The target is a phage tail assembly protein from Bacillales.

Target sequence: MTENKNIFKLSKSVNFDGKEYTELTLAFGELTGSDILAAEAQYLGTGGQPTVLETSKRFQAITAAKVAKVPVELIYQLSAKDFSKITMQVQNFLLA

Starting nanobody, numbered sequentially along the chain like the target: EVQLVESGGGLVQAGGSLRLSCVASGITISNAYMAWYRQPPGNERDWVATIYGDSTFYADSVKGRFTVSRDNAKNTLYLQMNSLEPEDTATYYCWDDGRGIWGQGTLVTVSS

Predicted structure:
Amino acid sequence: MTENKNIFKLSKSVNFDGKEYTELTLAFGELTGSDILAAEAQYLGTGGQPTVLETSKRFQAITAAKVAKVPVELIYQLSAKDFSKITMQVQNFLLA
Amino acid sequence: EVQLVESGGGLVQAGGSLRLSCVASGITISNAYMAWYRQPPGNERDWVATIYGDSTFYADSVKGRFTVSRDNAKNTLYLQMNSLEPEDTATYYCWDDGRGIWGQGTLVTVSS
Repeated sequence: MTENKNIFKLSKSVNFDGKEYTELTLAFGELTGSDILAAEAQYLGTGGQPTVLETSKRFQAITAAKVAKVPVELIYQLSAKDFSKITMQVQNFLLA
Repeated sequence: EVQLVESGGGLVQAGGSLRLSCVASGITISNAYMAWYRQPPGNERDWVATIYGDSTFYADSVKGRFTVSRDNAKNTLYLQMNSLEPEDTATYYCWDDGRGIWGQGTLVTVSS
């Protein structure tokens, strides 16, 4: 089985819990349906509304965090530009 | 089947300490991505701490006071909570990120 990993370089680095992040690894090829169900469970358990998940920026952020293996709180601290780009990559992956 | 069961909650005075436990079954936690969340009364679940491999992460509000750890022999995740404040009052939940499983929660009440 072939795995794909993508490096997402941040346009503005982020300091999270005392560590500096300049890039994130987005291994979309490793995602399974079970991972999507886990992202949904996290979304709903943290106050998300059970509606159109694939277009929800919050669900997209949770999915990105799962792919990058970081707490979603790091994703929320990205610059608006980086957040928009990373969540758009998730949306495109889910809907393509 | 994967199950997470939290325990160790209770009533404690401000400045006190508690240790929460989350016993896992159906998974091996030694390399799992696991976290603690808390739900204050009338609010949503907020992230507290994460452990994944050798890495730990803490919310700013608990950093320096709380420590997440695990005992692989007991397949148990811990949250040591020191210098507790009334604002720490919440139901605390164990979260397994890989399987998308929440525990049932354990109530912590910090009185002033």

Every structure here, and every gain or loss, comes from computation rather than measurement.

The first step is Trp95Phe in the binder's CDR3, and predicted affinity rises. Tryptophan lies against the target's helical Ala41 and Gln42, while the smaller phenylalanine keeps only Gln42. Elsewhere, binder Tyr52 takes over packing on target Val70 from Tyr33, which also loses its hydrogen bond to that residue's backbone. A compact ring may sit more easily against the helix, though the contacts do not clearly explain the gain. This design becomes the incumbent.

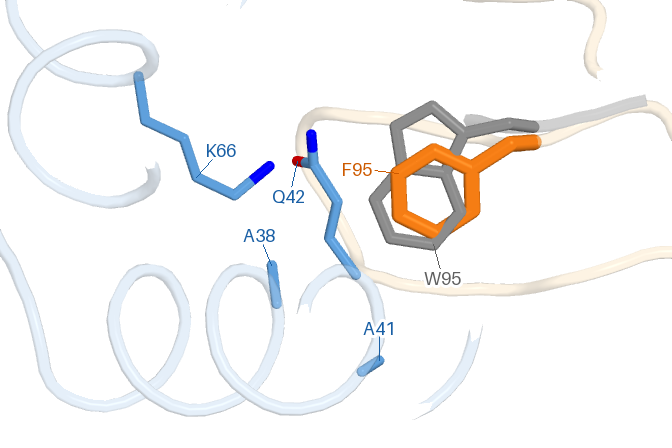
Trp95Phe beside target Ala38, Ala41, Gln42 and Lys66, with the old side chain gray, the new one orange and target residues blue. Only one of the repeated predictions is pictured each time, with dashes for its possible hydrogen bonds; some don't hold up in repeat predictions, and the text doesn't count them.

With Asp97Glu, also in CDR3, predicted affinity falls. Aspartate forms both a backbone hydrogen bond and a salt bridge with target Lys66. Glutamate keeps the hydrogen bond but not the salt bridge, so in this pose the longer side chain probably places its charge less well. The incumbent keeps Asp97.

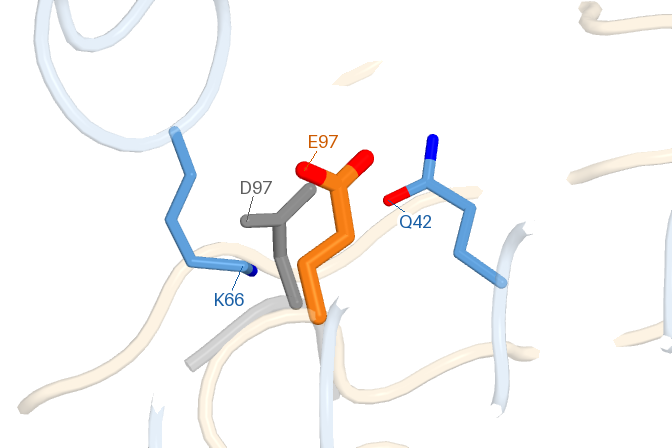
Asp97Glu with target Gln42 and Lys66.

Phe57Leu, in CDR2, brings a large predicted loss. Phenylalanine rests on target Phe16, in a strand, and Pro71, in a loop. With leucine, the complex cannot be modelled reliably. Aromatic rings pack well against both phenylalanine and proline, so hydrophobicity alone may not be enough here.

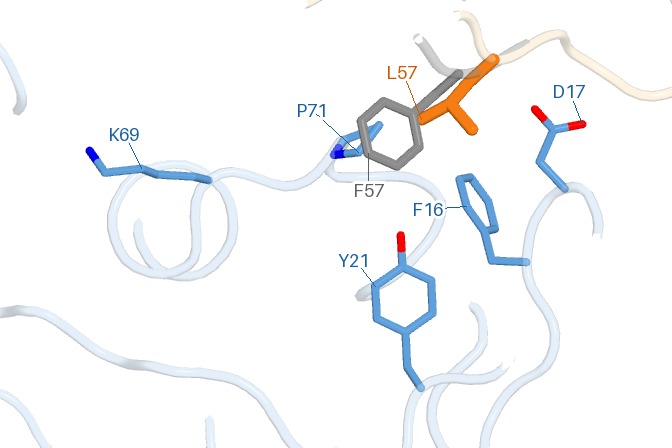
Phe57Leu near target Phe16, Asp17, Tyr21, Lys69 and Pro71.

For Phe57Leu + Gly98Ala, predicted affinity is far lower than the incumbent's. This time leucine can be placed, touching target Asp17 and Lys19 as well as Phe16 and Pro71, while Ala98 in CDR3 only grazes target Ala38, much as glycine does. Binder Arg45 adds a hydrogen bond to the backbone of target Gly45. The wider contacts do not make up the loss, which fits the result for leucine alone.

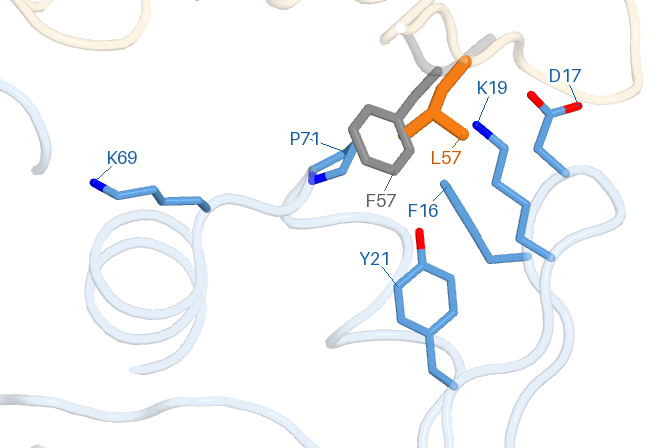
Phe57Leu among target Phe16, Asp17, Lys19 and Pro71.

Tyr33Trp + Gly98Asp increases predicted affinity. In CDR1, tyrosine packs on target Lys69, and the broader tryptophan also covers Val70. Where glycine hardly meets the target, Asp98 packs on Ala38 and forms a salt bridge with Lys66. The pose shifts too: binder Tyr37 leaves target Gln42 and Thr46 to hydrogen-bond with Glu73, Thr50 reaches target Pro71, Phe95 reaches target Gly45, and Tyr52 lets go of target Lys69. Both the added surface and the charge pairing could help, and their shares cannot be separated. Both changes enter the incumbent.

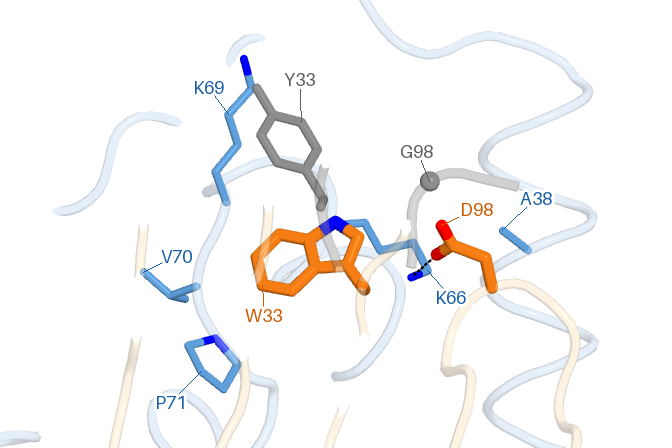
Tyr33Trp + Gly98Asp with target Ala38, Lys66, Lys69, Val70 and Pro71.

Predicted affinity decreases with Thr56Asp + Phe95Ser. Position 56, in CDR2, only brushes target Asp17 with either side chain. Phe95 now lies over target Gly45 and Thr46, whereas serine makes no lasting contact, and the hydrogen bond from binder Tyr37 to target Glu73 disappears. Uncovering the helix is a plausible cause, although a new negative charge near Asp17 could also contribute.

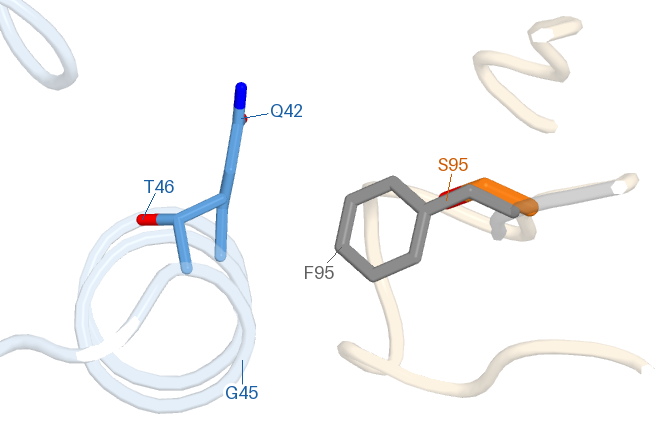
Phe95Ser beside target Gln42, Gly45 and Thr46.

Next comes Phe57Arg + Asp98Asn, and predicted affinity falls sharply. Arginine keeps target Pro71, touches Asp17 and hydrogen-bonds to Tyr21, but it leaves Phe16 and brings positive charge close to Lys19. Neutral Asn98 cannot form the salt bridge with target Lys66 and scarcely reaches Ala38. Binder Tyr37 returns from target Glu73 to Gln42 and Thr46. Either change could be costly, since each worsens the charge pairing.

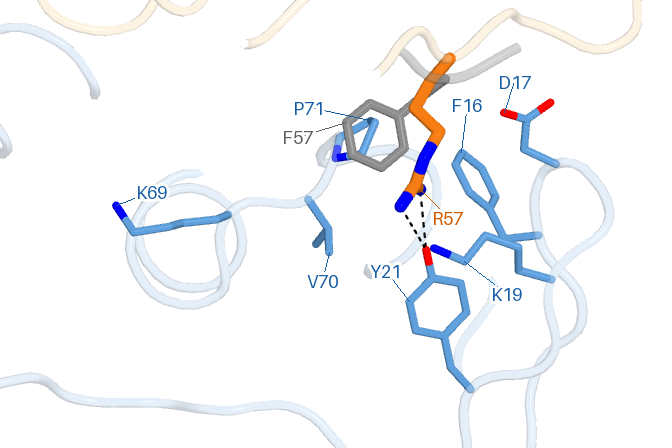
Phe57Arg near target Phe16, Asp17, Lys19, Tyr21 and Pro71.

Tyr58Thr + Gly100His gives a large predicted loss, with no dependable model of the complex. In the incumbent, Tyr58 in CDR2 hydrogen-bonds through its backbone to target Asp17, and Gly100 in CDR3 skims target Ala41 and Gly45. Histidine might crowd the helix or disturb a loop shape that relies on glycine, but the threonine could also be responsible.

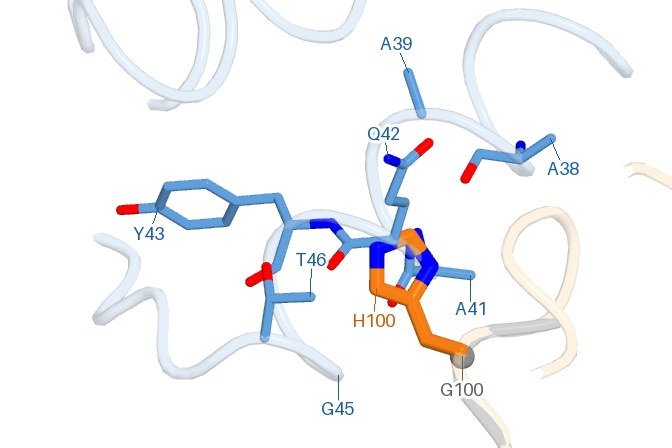
Gly100His, laid onto the earlier design's pose, beside target Ala41, Gln42 and Gly45.

With Tyr58Asn + Phe95Ile, predicted affinity is much lower. Asn58 preserves the backbone hydrogen bond to target Asp17, which needs no particular side chain. Ile95 loses the packing on target Gly45 and Thr46 and finds no stable replacement. A branched side chain may cover this flat stretch of helix poorly, though the missing tyrosine ring may matter too.

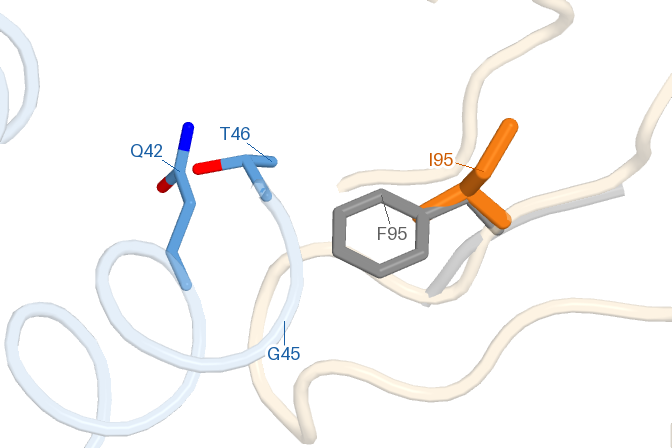
Phe95Ile with target Gln42, Gly45 and Thr46.

Phe57Tyr + Gly100Gln lowers predicted affinity steeply, and no trustworthy pose emerges. Tyrosine adds a hydroxyl to the ring that packs on target Phe16 and Pro71, while glutamine adds bulk where glycine just clears target Ala41 and Gly45. Because the changes come together, this step does not show whether tyrosine alone would be tolerated.

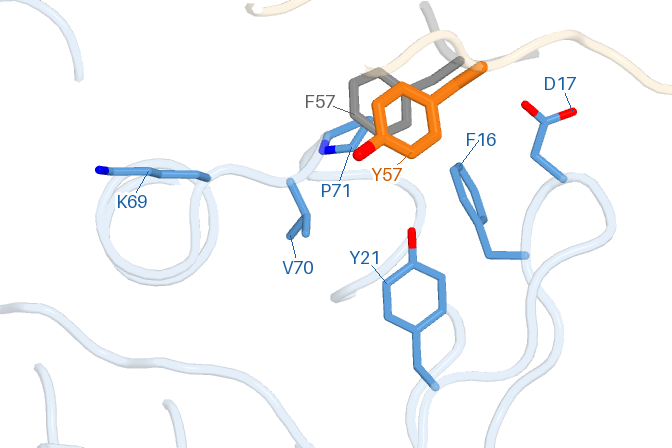
Phe57Tyr near target Phe16, Asp17, Tyr21 and Pro71.

Predicted affinity decreases greatly with Phe95Trp + Gly100Ala. The restored tryptophan packs on target Ala41 and Gln42 in place of Gly45 and Thr46, and Ala100 settles against target Ala38. Binder Asp98 loses both Ala38 and its salt bridge with target Lys66, which passes to Asp97. The added bulk seems to reseat CDR3. The direction agrees with the first step, although alanine's share is unknown.

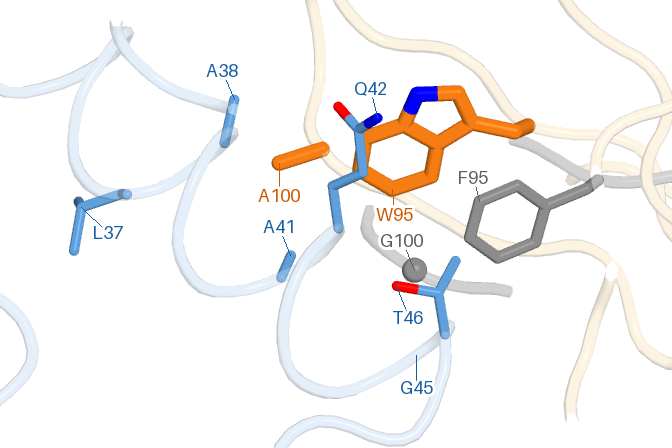
Phe95Trp + Gly100Ala along target Ala38, Ala41, Gln42, Gly45 and Thr46.

Ser55Asp + Asp97Glu yields a predicted gain. Position 55, in CDR2, has no persistent target contact before or after. In this incumbent, Asp97 packs on target Gln42 and makes a backbone-to-backbone hydrogen bond with it, and glutamate does the same, so the contacts leave the gain unexplained. Unlike in the second step, Asp98 now pairs with target Lys66, which may be why lengthening residue 97 is tolerated. Both changes are carried forward.

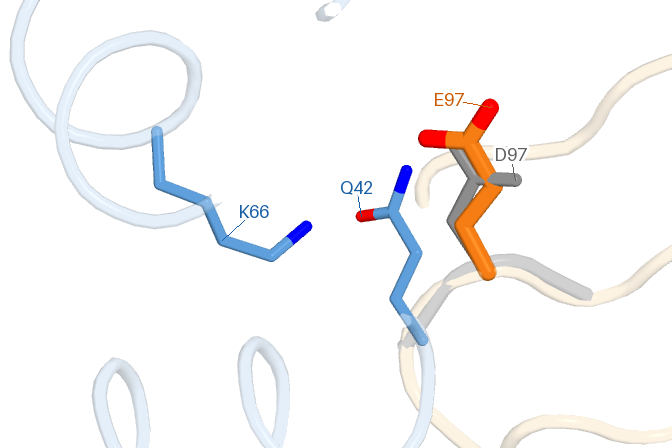
Asp97Glu beside target Gln42 and Lys66.

Against this new incumbent, Phe57Arg + Tyr58Ser is a large predicted loss. Arginine keeps target Phe16 and Pro71 and adds Asp17 and a hydrogen bond to Tyr21, but again sits near the like charge of Lys19. Ser58 still hydrogen-bonds to target Asp17, while binder Thr50 slips off target Pro71. The new polar contacts apparently cannot compensate for repulsion and the removal of aromatic rings from CDR2.

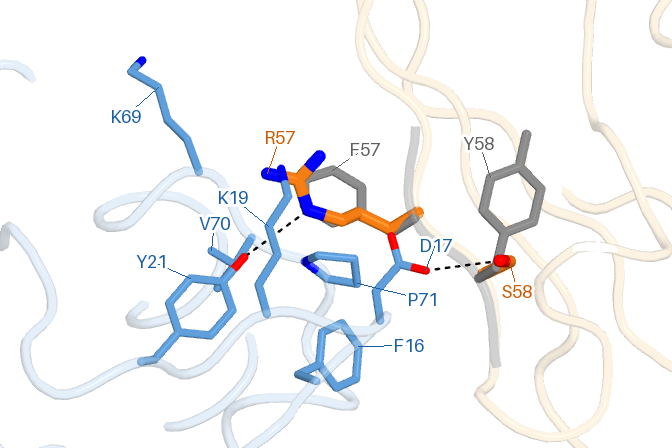
Phe57Arg + Tyr58Ser with target Phe16, Asp17, Lys19, Tyr21 and Pro71.

Under Trp33Tyr + Phe57Met, predicted affinity falls a long way. Tyr33 packs on target Lys69 and hydrogen-bonds to its backbone, but gives up Val70. Met57 keeps target Phe16 and Pro71 and also touches Asp17. In CDR3, Glu97 and Asp98 lose their packing on target Gln42 and Ala38. A flexible methionine may be a poor substitute for a rigid ring, though the smaller residue at 33 could share the cost.

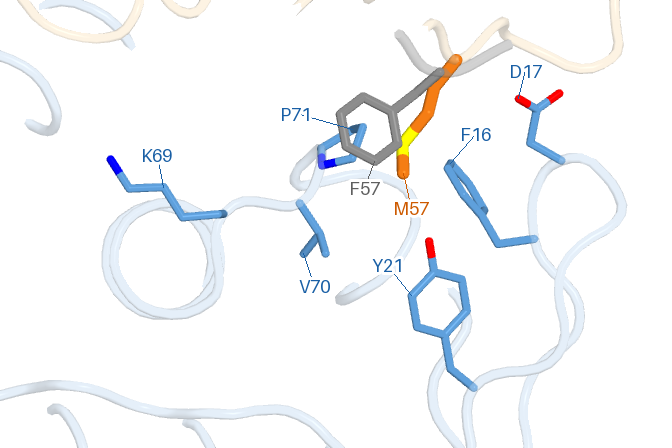
Phe57Met near target Phe16, Asp17, Tyr21 and Pro71.

Asp98Glu + Gly100Tyr leaves predicted affinity far lower and the binder without a reliable placement. Glutamate lengthens the side chain that packs on target Ala38 and pairs with Lys66. Tyrosine puts a large ring where glycine passes close to target Ala41 and Gly45. Crowding at 100 would fit the other replacements there, but none of them is tested alone.

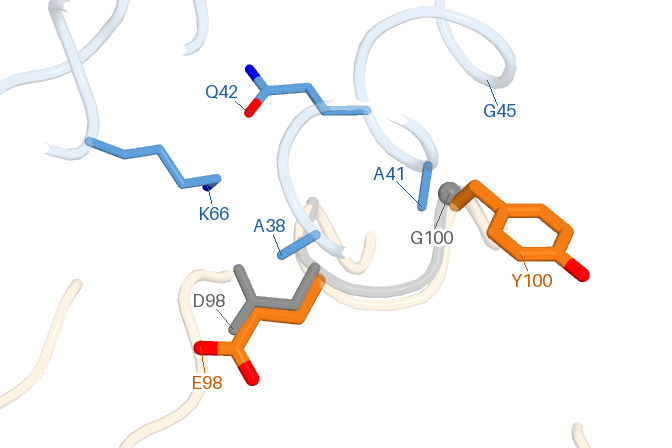
Asp98Glu + Gly100Tyr, laid onto the earlier design's pose, with target Ala38, Ala41, Gly45 and Lys66.

Trp33Tyr + Asp98Gly restores two starting residues, and predicted affinity decreases sharply. Tyr33 holds target Lys69 but not Val70, and Gly98 gives up the Lys66 salt bridge and the packing on Ala38. The pose shifts back: binder Tyr37 trades target Glu73 for Gln42 and Thr46, Thr50 leaves target Pro71, and Phe95 leaves target Gly45. This mirror of the fifth step suggests that Trp33 and Asp98, taken as a pair, support the incumbent's pose.

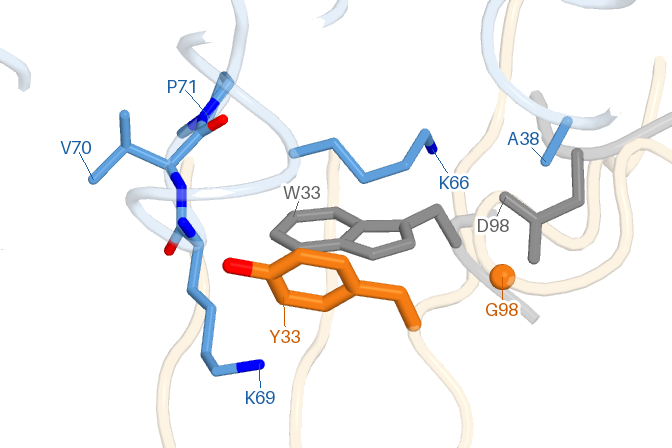
Trp33Tyr + Asp98Gly with target Ala38, Lys66, Lys69, Val70 and Pro71.

A large predicted loss follows Thr50Tyr + Arg99Tyr. In CDR2, Tyr50 keeps threonine's contact with target Pro71 and also packs on and hydrogen-bonds to Glu73. However, framework Tyr37 loses its own bond to Glu73, and framework Trp47 loses Pro71. Position 99, in CDR3, only grazes target Ala41 either way, and binder Glu97 gains a salt bridge with target Lys66. Tyr50 seems to displace its neighbors, although an effect from removing Arg99 cannot be excluded.

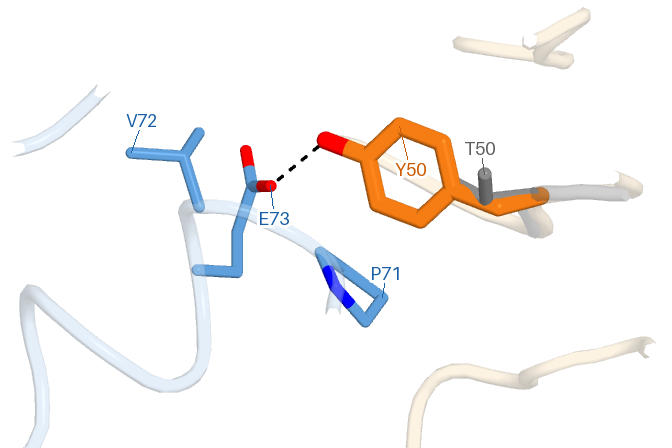
Thr50Tyr beside target Pro71, Val72 and Glu73.

With Phe95Leu + Glu97Asp, predicted affinity is much lower. Leucine packs on target Gln42 instead of Gly45 and Thr46. Asp97 leaves Gln42 for a backbone hydrogen bond and salt bridge with target Lys66, while Asp98 loses both Lys66 and Ala38. Binder Tyr37 gives up target Glu73, and binder Glu44 gains a salt bridge with target Arg58. Since an earlier incumbent has Asp97 alongside the Asp98 salt bridge, leucine is the likelier source of the rearrangement.

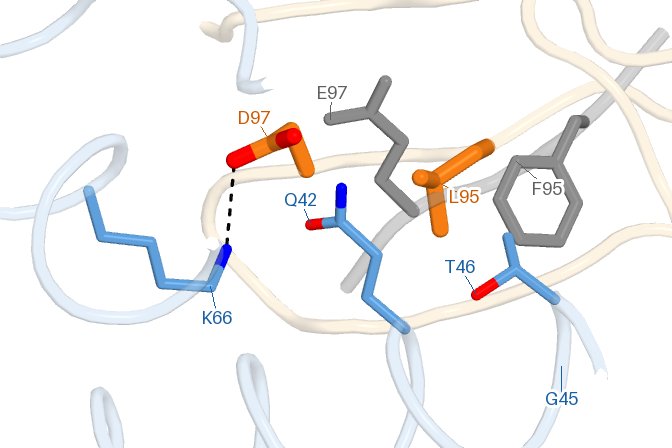
Phe95Leu + Glu97Asp with target Gln42, Gly45, Thr46 and Lys66.

The best design overall comes from the twelfth step and carries Tyr33Trp + Ser55Asp + Trp95Phe + Asp97Glu + Gly98Asp. Its predicted affinity is far higher than the starting nanobody's, and its interface is modelled with confidence.

Final sequence: EVQLVESGGGLVQAGGSLRLSCVASGITISNAWMAWYRQPPGNERDWVATIYGDDTFYADSVKGRFTVSRDNAKNTLYLQMNSLEPEDTATYYCFDEDRGIWGQGTLVTVSS

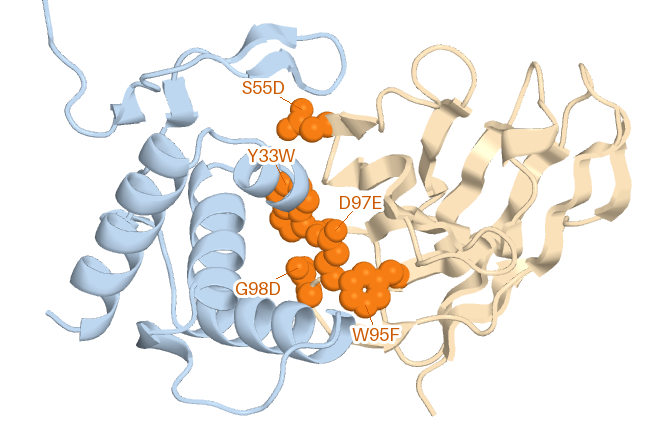
The whole final complex, with the target pale blue, the binder pale orange and the side chains that differ from the start as orange spheres.

On this target, the predictions favor aromatic cover of the surface formed by Phe16, Lys69, Val70 and Pro71. Binder Phe57 and Trp47 pack on Phe16 and Pro71, Trp33 covers Lys69 and Val70, and a small Thr50 fits against Pro71. Around them, binder Tyr37 hydrogen-bonds to target Glu73, while Lys63 and the backbone of Tyr58 hold target Asp17.

Along the target's helix, the predictions favor phenylalanine at binder position 95, over Gly45 and Thr46, with Trp102 hydrogen-bonding to the Gly45 backbone. They also favor an acidic partner for target Lys66, supplied in the best design by Asp98. Glu97 sits against target Gln42, but it is favored only with Asp98 present and Ser55Asp alongside it.

The changes to avoid are those replacing Phe57, especially with leucine or with a positive charge near target Lys19, and those putting a larger or non-aromatic residue at 95. Replacing Gly100 or Tyr58 and enlarging Thr50 also accompany large predicted losses, though only in combination with other changes. Extra contacts are a poor guide here, since several variants add them while predicted affinity falls.